Designing a minibinder against an HTH gntR-type domain-containing protein

The target is an HTH gntR-type domain-containing protein from Actinomycetota.

Target sequence: MVITVDKLSETPLYLQLRAQVIAGIAAGELRPGDPLPSVRSLAEDLGINLHTVNKAYATLRDEGYVIMLGRRGAYVADAPADPAAGMDEAALDEELGRLAVEFKASGGTRAAFVEAALRAASDLPEGA

Starting minibinder: MYTKKKLILLIYGDRYALSEEGRKVGYSDFVKEYSKLSVKELQKIYEKAKKEAKKRFKLKIKMWKGKTLSLTIIDKKTGNVTIFLARVN

Here is the predicted structure of the unmutated complex.
Amino acid sequence: MVITVDKLSETPLYLQLRAQVIAGIAAGELRPGDPLPSVRSLAEDLGINLHTVNKAYATLRDEGYVIMLGRRGAYVADAPADPAAGMDEAALDEELGRLAVEFKASGGTRAAFVEAALRAASDLPEGA
Amino acid sequence: MYTKKKLILLIYGDRYALSEEGRKVGYSDFVKEYSKLSVKELQKIYEKAKKEAKKRFKLKIKMWKGKTLSLTIIDKKTGNVTIFLARVN
Repeated sequence: MVITVDKLSETPLYLQLRAQVIAGIAAGELRPGDPLPSVRSLAEDLGINLHTVNKAYATLRDEGYVIMLGRRGAYVADAPADPAAGMDEAALDEELGRLAVEFKASGGTRAAFVEAALRAASDLPEGA
Repeated sequence: MYTKKKLILLIYGDRYALSEEGRKVGYSDFVKEYSKLSVKELQKIYEKAKKEAKKRFKLKIKMWKGKTLSLTIIDKKTGNVTIFLARVN
């Protein structure tokens, strides 16, 4: 998987890092128990504030994607026993509903939305 | 002396850093293709790719707990940094 930052983006850097780690997990490129770079090393290599990387890892930990073990480092969490620690089905439905309304308001069709959702799902690895 | 896995990672890093087309190649597909080559062939490809990359890019490689390999690619012109993470076994 790839980690980069776009310092010119409106998206806060810690959310960019969060999104990339989640994408790596969803793609199966990061798996439960895999060690991650230390907060210090990642911040140094990216040339960004240590607090920014720590905030990204802490956010991922709070959402159930990462385990932080202090000086022993950070690791990809085991698959959540409860999907509510990450995005559950109710949250998924809510987000899909919001996107569908915005897409329709911009001139999108129901059929085009469904096709887009199927393409997005087909890019995911088959489930565990 | 580099292992086959490390050579493949270094070639991917150099190729990724050199072009946007290289960035579209998935790492697992890249490894599958390049694992068919001998260490000798991989070394030759690496030296060619390194020669092209060294004028513009700086590369750093780190290992995390013997399982995660990180490759940091620094564009000397722009200062842009890309970090590639790969599983080792």

Every structure and binding outcome here is a computed prediction, and none has been measured in the lab.

1. Q: What happens when Lys62 to Arg and Trp64 to Ala are made together in the binder's first strand? A: The pair ranks worse than the starting design, which remains the current lead. Lys62 originally hydrogen-bonds to the target's Ser41 and forms a salt bridge with Asp45, while Trp64 rests against the target's Pro35, Pro37, Ser38 and Ser41. The variant cannot be placed reliably on the target. Arginine keeps the charge, whereas alanine gives up a broad ring, but their effects cannot be separated.

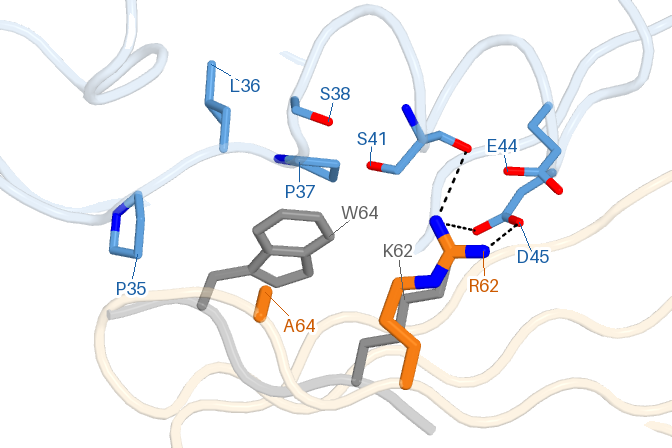
Lys62 to Arg and Trp64 to Ala near the target's Pro37, Ser41 and Asp45, with old side chains gray, new ones orange and target residues blue. Only one of the repeated predictions is pictured each time, with dashes for its possible hydrogen bonds; the description keeps to bonds found in a majority of the models.

2. Q: How does Thr82 to Glu, in the third strand, fare? A: It is predicted to be helpful, and this design becomes the current lead. Threonine lies against the target's Thr4, while glutamate touches Val2 instead. No salt bridge appears, so the gain may come from the longer side chain's reach along the target's first strand.

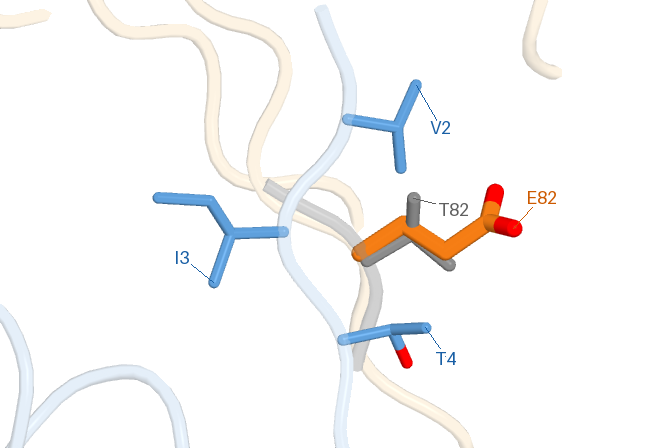
Thr82 to Glu beside the target's Val2, Ile3 and Thr4.

3. Q: What about Asp14 to Leu in the first helix, with Val39 to Ala in the third? A: The pair scores far above the current lead, and both changes carry forward. Neither position touches the target consistently, before or after. Elsewhere, the binder's Thr68 gains contact with the target's Asp34, while its Glu82 slips away from Val2, among other small shifts. These hardly explain so large a gain, which may arise within the binder's own fold.

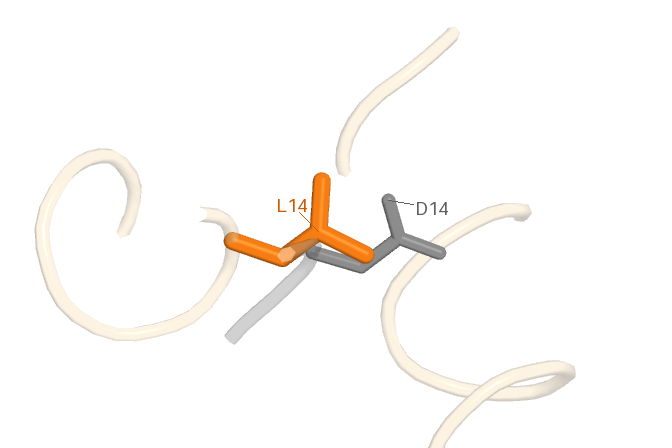
Asp14 to Leu, with no target residue near enough to draw.

4. Q: How do Lys67 to Asn, in the second strand, and Glu82 to Val compare? A: They underperform in silico and are dropped. Asn67 keeps lysine's contact with the target's Pro35 and adds a hydrogen bond to Asp34, though the binder's Thr68 loses touch with that aspartate. Val82, like the glutamate, only grazes the target's Val2, Ile3 and Thr4. An extra hydrogen bond does not guarantee a better design.

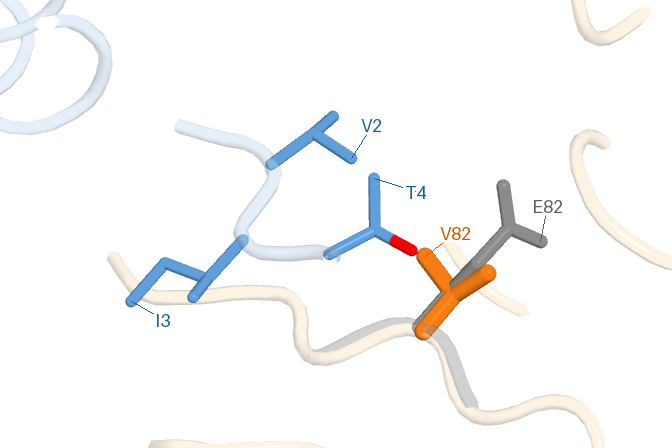
Glu82 to Val next to the target's Val2, Ile3 and Thr4.

5. Q: What comes of Tyr16 to Lys, in the first helix, with Glu82 to Asp? A: This combination is predicted to be harmful, so the current lead stands. Tyrosine covers the target's Val2, but lysine finds no lasting partner, and the binder's Phe84 also leaves that valine. Asp82 does reach Val2 and hydrogen-bonds to the target's Thr4. Losing aromatic cover over a hydrophobic side chain may outweigh those additions, although neither change is tested alone.

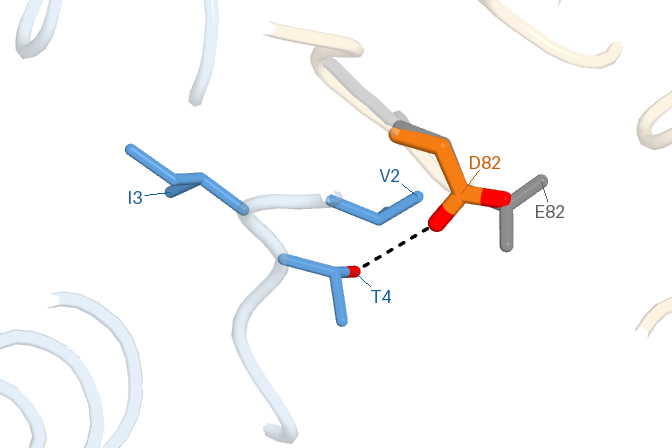
Glu82 to Asp alongside the target's Val2, Ile3 and Thr4.

6. Q: What does Trp64 to His do on its own? A: It ranks about level with the current lead and is not adopted. The smaller ring still meets the target's Pro37 but gives up Ser38 and Ser41. Meanwhile, the binder's Lys62 gains a salt bridge to the target's Glu44, and its Lys65 hydrogen-bonds to the backbone of the target's Arg72. A ring against the proline may be enough when neighbors can compensate.

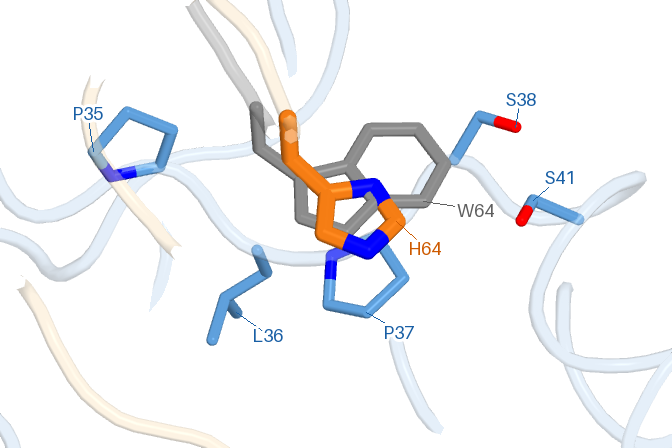
Trp64 to His by the target's Pro37, Ser38 and Ser41.

7. Q: How does Ile83 to Leu, in the third strand, turn out? A: It scores below the current lead, so isoleucine stays. Both residues make a backbone hydrogen bond with the target's Ile3. Isoleucine's side chain, however, meets the target's Leu46, while leucine leans onto Ile3 instead. The two are equally large and similarly hydrophobic, so shape probably matters here. Isoleucine's branch close to the backbone also tends to suit strands.

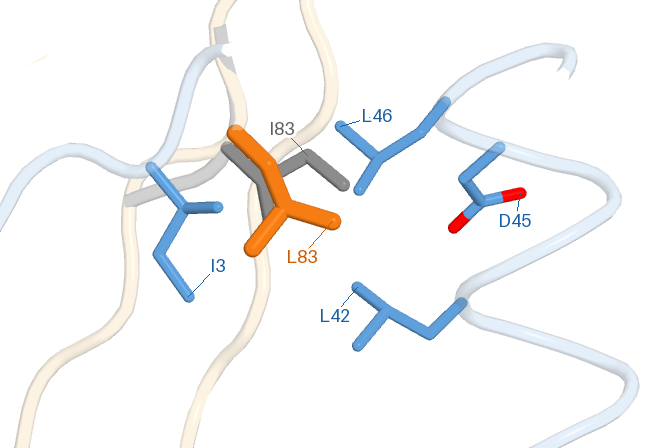
Ile83 to Leu among the target's Ile3, Leu42, Asp45 and Leu46.

8. Q: What follows from Lys60 to Ala, in the first strand, with Phe84 to Ala in the third? A: The pair is predicted to be harmless but no improvement, and the current lead is kept. Ala60 loses lysine's salt bridge to the target's Asp45, and Ala84 merely brushes the Val2 that phenylalanine covered. The binder's Tyr12 now reaches that valine, and its Tyr27 gains a backbone hydrogen bond with the target's Glu29. These new contacts may offset the losses.

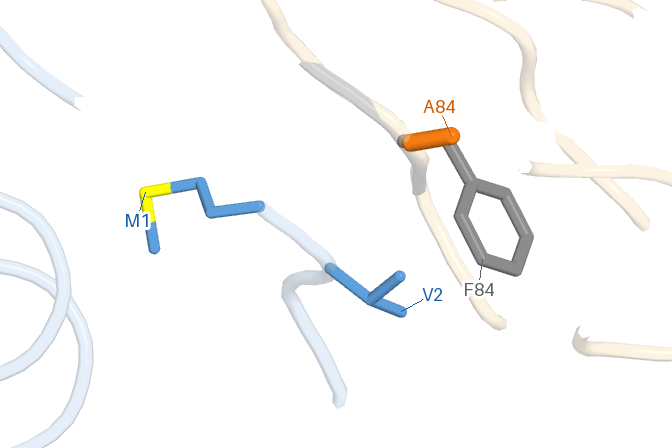
Phe84 to Ala near the target's Met1 and Val2.

9. Q: What is the effect of Lys67 to Arg? A: The ranking is essentially unchanged, and lysine is retained. Both side chains lie against the target's Pro35, though the binder's Thr68 loses its contact with the target's Asp34. Lysine and arginine each have a long carbon stem, which plausibly serves the proline equally well.

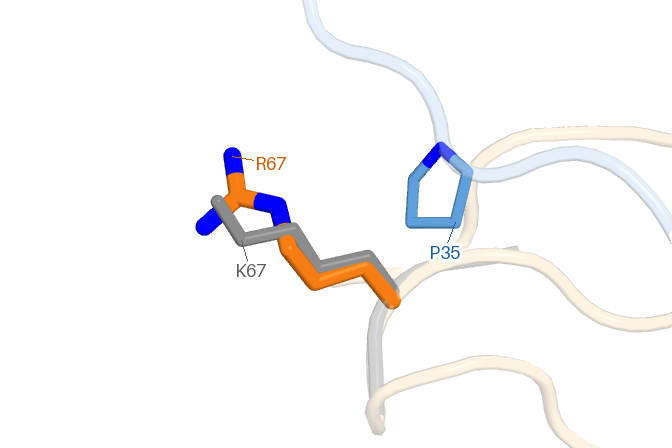
Lys67 to Arg beside the target's Pro35.

10. Q: Where do Tyr16 to Trp and Lys62 to His leave the design? A: It ranks worse, and neither change is kept. Trp16 preserves tyrosine's contact with the target's Val2. His62, shorter than lysine and mostly uncharged, loses both the hydrogen bond to the target's Ser41 and the salt bridge to Asp45. That makes position 62 the likelier cause, though the pair cannot prove it.

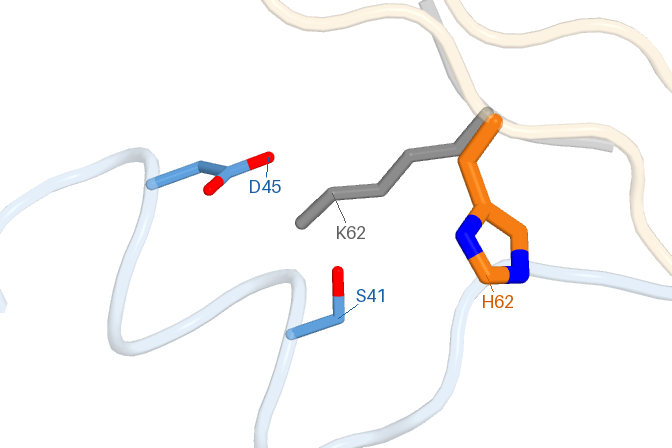
Lys62 to His near the target's Ser41 and Asp45.

11. Q: And Lys62 to Gly by itself? A: Glycine underperforms the current lead in silico and is discarded. With no side chain, it cannot replace lysine's bonds to the target's Ser41 and Asp45. This single change shows that Lys62 contributes, probably through those polar contacts, although glycine may also loosen the strand.

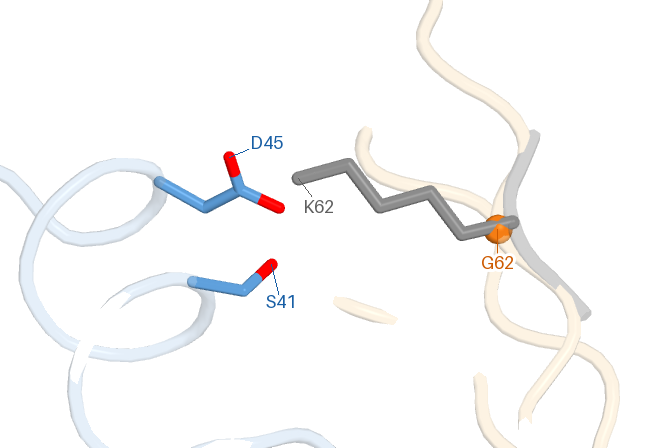
Lys62 to Gly opposite the target's Ser41 and Asp45.

12. Q: What results from Lys65 to Ile, in a loop, with Ile83 to Thr? A: The variant scores far below the current lead and is set aside. Lys65 had rested against the target's Pro35 and Tyr75, while Ile83 paired with Ile3 and touched Leu46. Now the model finds no convincing arrangement for the complex. A small polar threonine probably suits that hydrophobic spot poorly, but the loop change may share the blame.

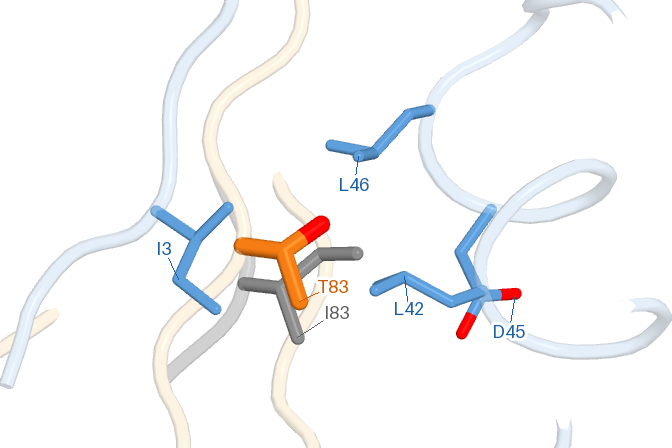
Ile83 to Thr amid the target's Ile3, Leu42, Asp45 and Leu46.

13. Q: How does the binder respond to Thr68 to Phe, in the second strand, with Leu85 to Trp in the third? A: The pair is predicted to be harmful and goes no further. Phe68 still touches the target's Asp34 and Pro35 but lacks threonine's hydrogen bond to the Pro35 backbone. Trp85 bonds to that backbone instead and keeps its own backbone pairing with the target's Met1. It spreads across the target's Met1, Pro35, Leu36 and Pro37 but leaves Leu30. The binder's Trp64 also comes off Pro37, suggesting that the added bulk displaces neighbors.

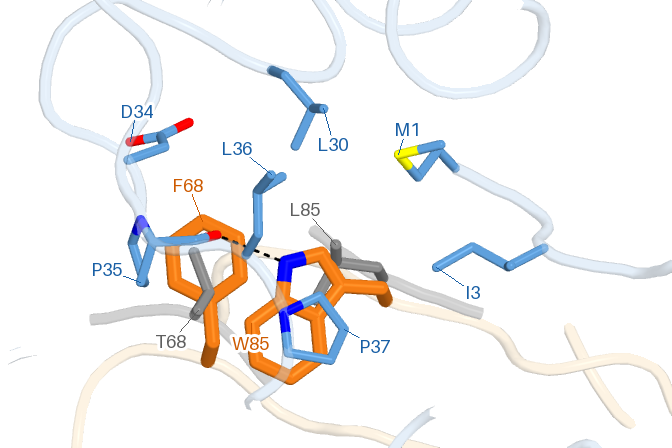
Leu85 to Trp and Thr68 to Phe around the target's Met1, Leu30, Asp34, Pro35 and Pro37.

14. Q: What do Lys67 to Pro and Glu82 to Ser bring? A: They rank far worse, leaving the current lead in place. Lys67 had contacted the target's Pro35, and Glu82 had skimmed its first strand, but the variant has no dependable binding mode. Proline lacks a backbone NH and often disrupts strands, a plausible cause that cannot be separated from the serine.

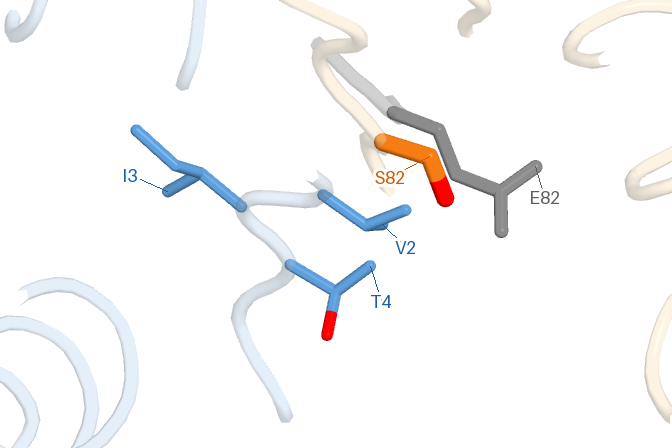
Glu82 to Ser by the target's Val2, Ile3 and Thr4.

15. Q: How about Trp64 to Asn together with Leu85 to Arg? A: This design underperforms by a wide margin in silico and is rejected. Both original side chains meet the target's Pro37, and Leu85 also reaches Leu30. After the changes, the binder's placement is uncertain. A polar amide and a charged group are probably poor partners for this nonpolar patch, though their shares of the loss are unknown.

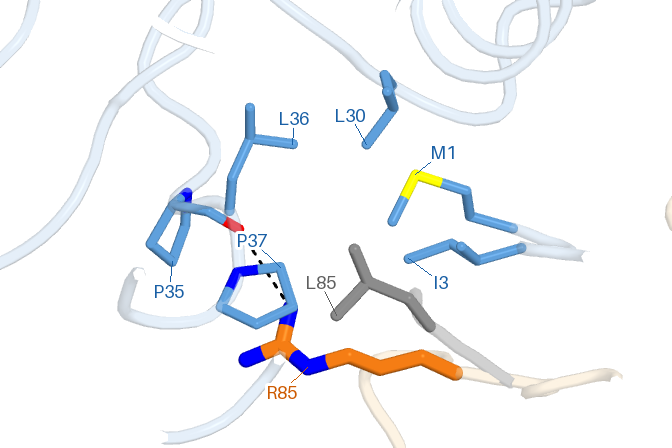
Leu85 to Arg near the target's Met1, Ile3, Leu30 and Pro37.

16. Q: What happens with Tyr12 to Trp in the first helix and Ser28 to Asn in the second? A: The pair outperforms the current lead in silico and takes its place. Tyr12 had no consistent partner, whereas the larger tryptophan lies against the target's Met1 and Val2. Ser28 only grazed the target's Ala27 and Glu29, while asparagine reaches far enough to hydrogen-bond to the Ala27 backbone. Either addition could account for the gain.

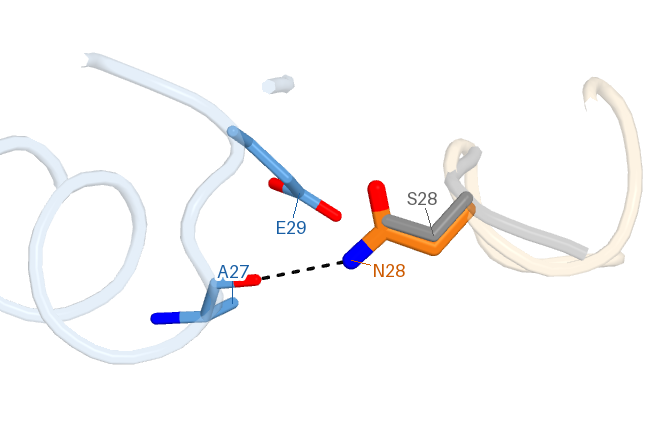
Ser28 to Asn beside the target's Ala27 and Glu29.

17. Q: How does Lys60 to Tyr perform? A: It scores about the same as the current lead and is not carried forward. The salt bridge to the target's Asp45 disappears, and tyrosine makes no lasting contact in return. As in trial 8, this bridge looks dispensable, perhaps because the binder's Lys62 and Thr72 already engage the same aspartate.

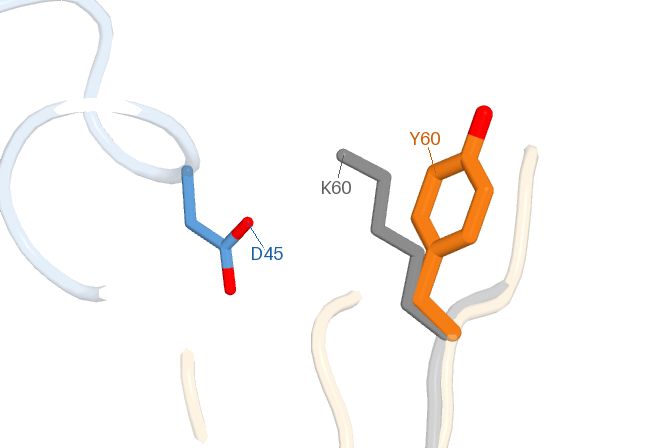
Lys60 to Tyr near the target's Asp45.

18. Q: What is the outcome of Glu82 to Asp with Phe84 to Gly? A: The pair is predicted to be very harmful, and the current lead holds. Asp82 again touches the target's Val2 and hydrogen-bonds to Thr4, while Gly84 gives up phenylalanine's close contact with Val2. Since alanine at 84 was tolerated in trial 8, glycine's flexibility may be weakening the strand. However, Asp82 also featured in the losing trial 5 and may contribute.

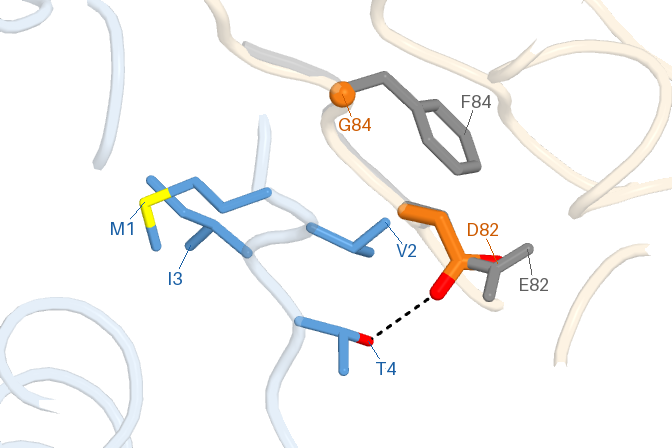
Glu82 to Asp and Phe84 to Gly along the target's Met1, Val2, Ile3 and Thr4.

19. Q: What does Trp12 to Met do alongside Lys60 to Tyr? A: The combination ranks far worse and is not kept. Met12 loses tryptophan's hold on the target's Met1 and Val2, and Tyr60 again forfeits the bridge to Asp45. The binder's Asn28 also loses its hydrogen bond, and its Phe84 leaves the target's Val2. Because Lys60 to Tyr alone was neutral, the evidence points to position 12, where a broad, rigid ring seems to serve better than a flexible chain.

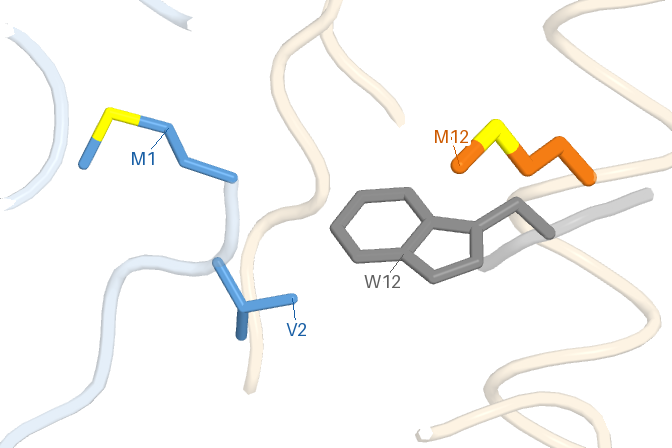
Trp12 to Met next to the target's Met1 and Val2.

The best design overall is the one from trial 16. It carries Tyr12 to Trp, Asp14 to Leu, Ser28 to Asn, Val39 to Ala and Thr82 to Glu, ranks far better than the start, and has a confidently predicted interface.

Final minibinder: MYTKKKLILLIWGLRYALSEEGRKVGYNDFVKEYSKLSAKELQKIYEKAKKEAKKRFKLKIKMWKGKTLSLTIIDKKTGNVEIFLARVN

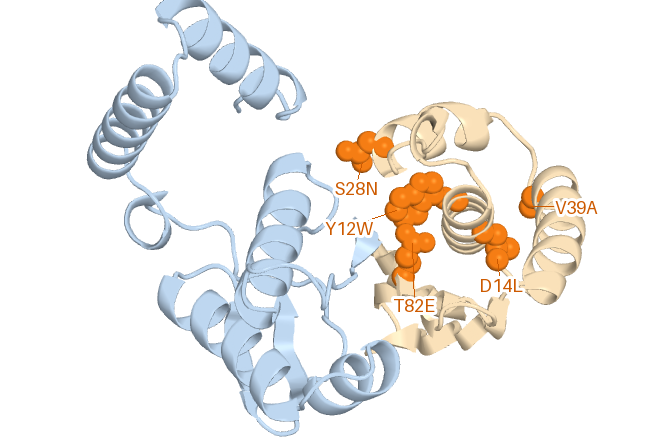
The whole final complex, with the target pale blue, the binder pale orange and side chains that differ from the start as orange spheres.

So what does this target want? The predictions favor a binder strand that pairs with the target's first strand, through backbone bonds from Ile83 to the target's Ile3 and from Leu85 to its Met1. Position 83 does best as isoleucine, reaching the target's Leu46, and position 85 as a medium-sized hydrophobic residue against its Leu30 and Pro37. Aromatic binder residues at 12 and 16 cover the target's Val2, with tryptophan preferred at 12.

On the neighboring surface, the predictions favor the binder's Lys62 facing the target's Ser41 and Asp45, a ring at 64 against its Pro37, and lysine or arginine at 67 with threonine at 68 beside its Pro35. Binder positions 60 and 84 look more forgiving. Glu82 and the pairing of Leu14 with Ala39 are worth keeping despite little direct contact, and Asn28 adds a bond to the target's backbone.

The predictions argue against glycine or proline in the binder's strands, polar replacements at 83 and 85, and extra bulk at 68 and 85 together, though most of these warnings come from paired changes.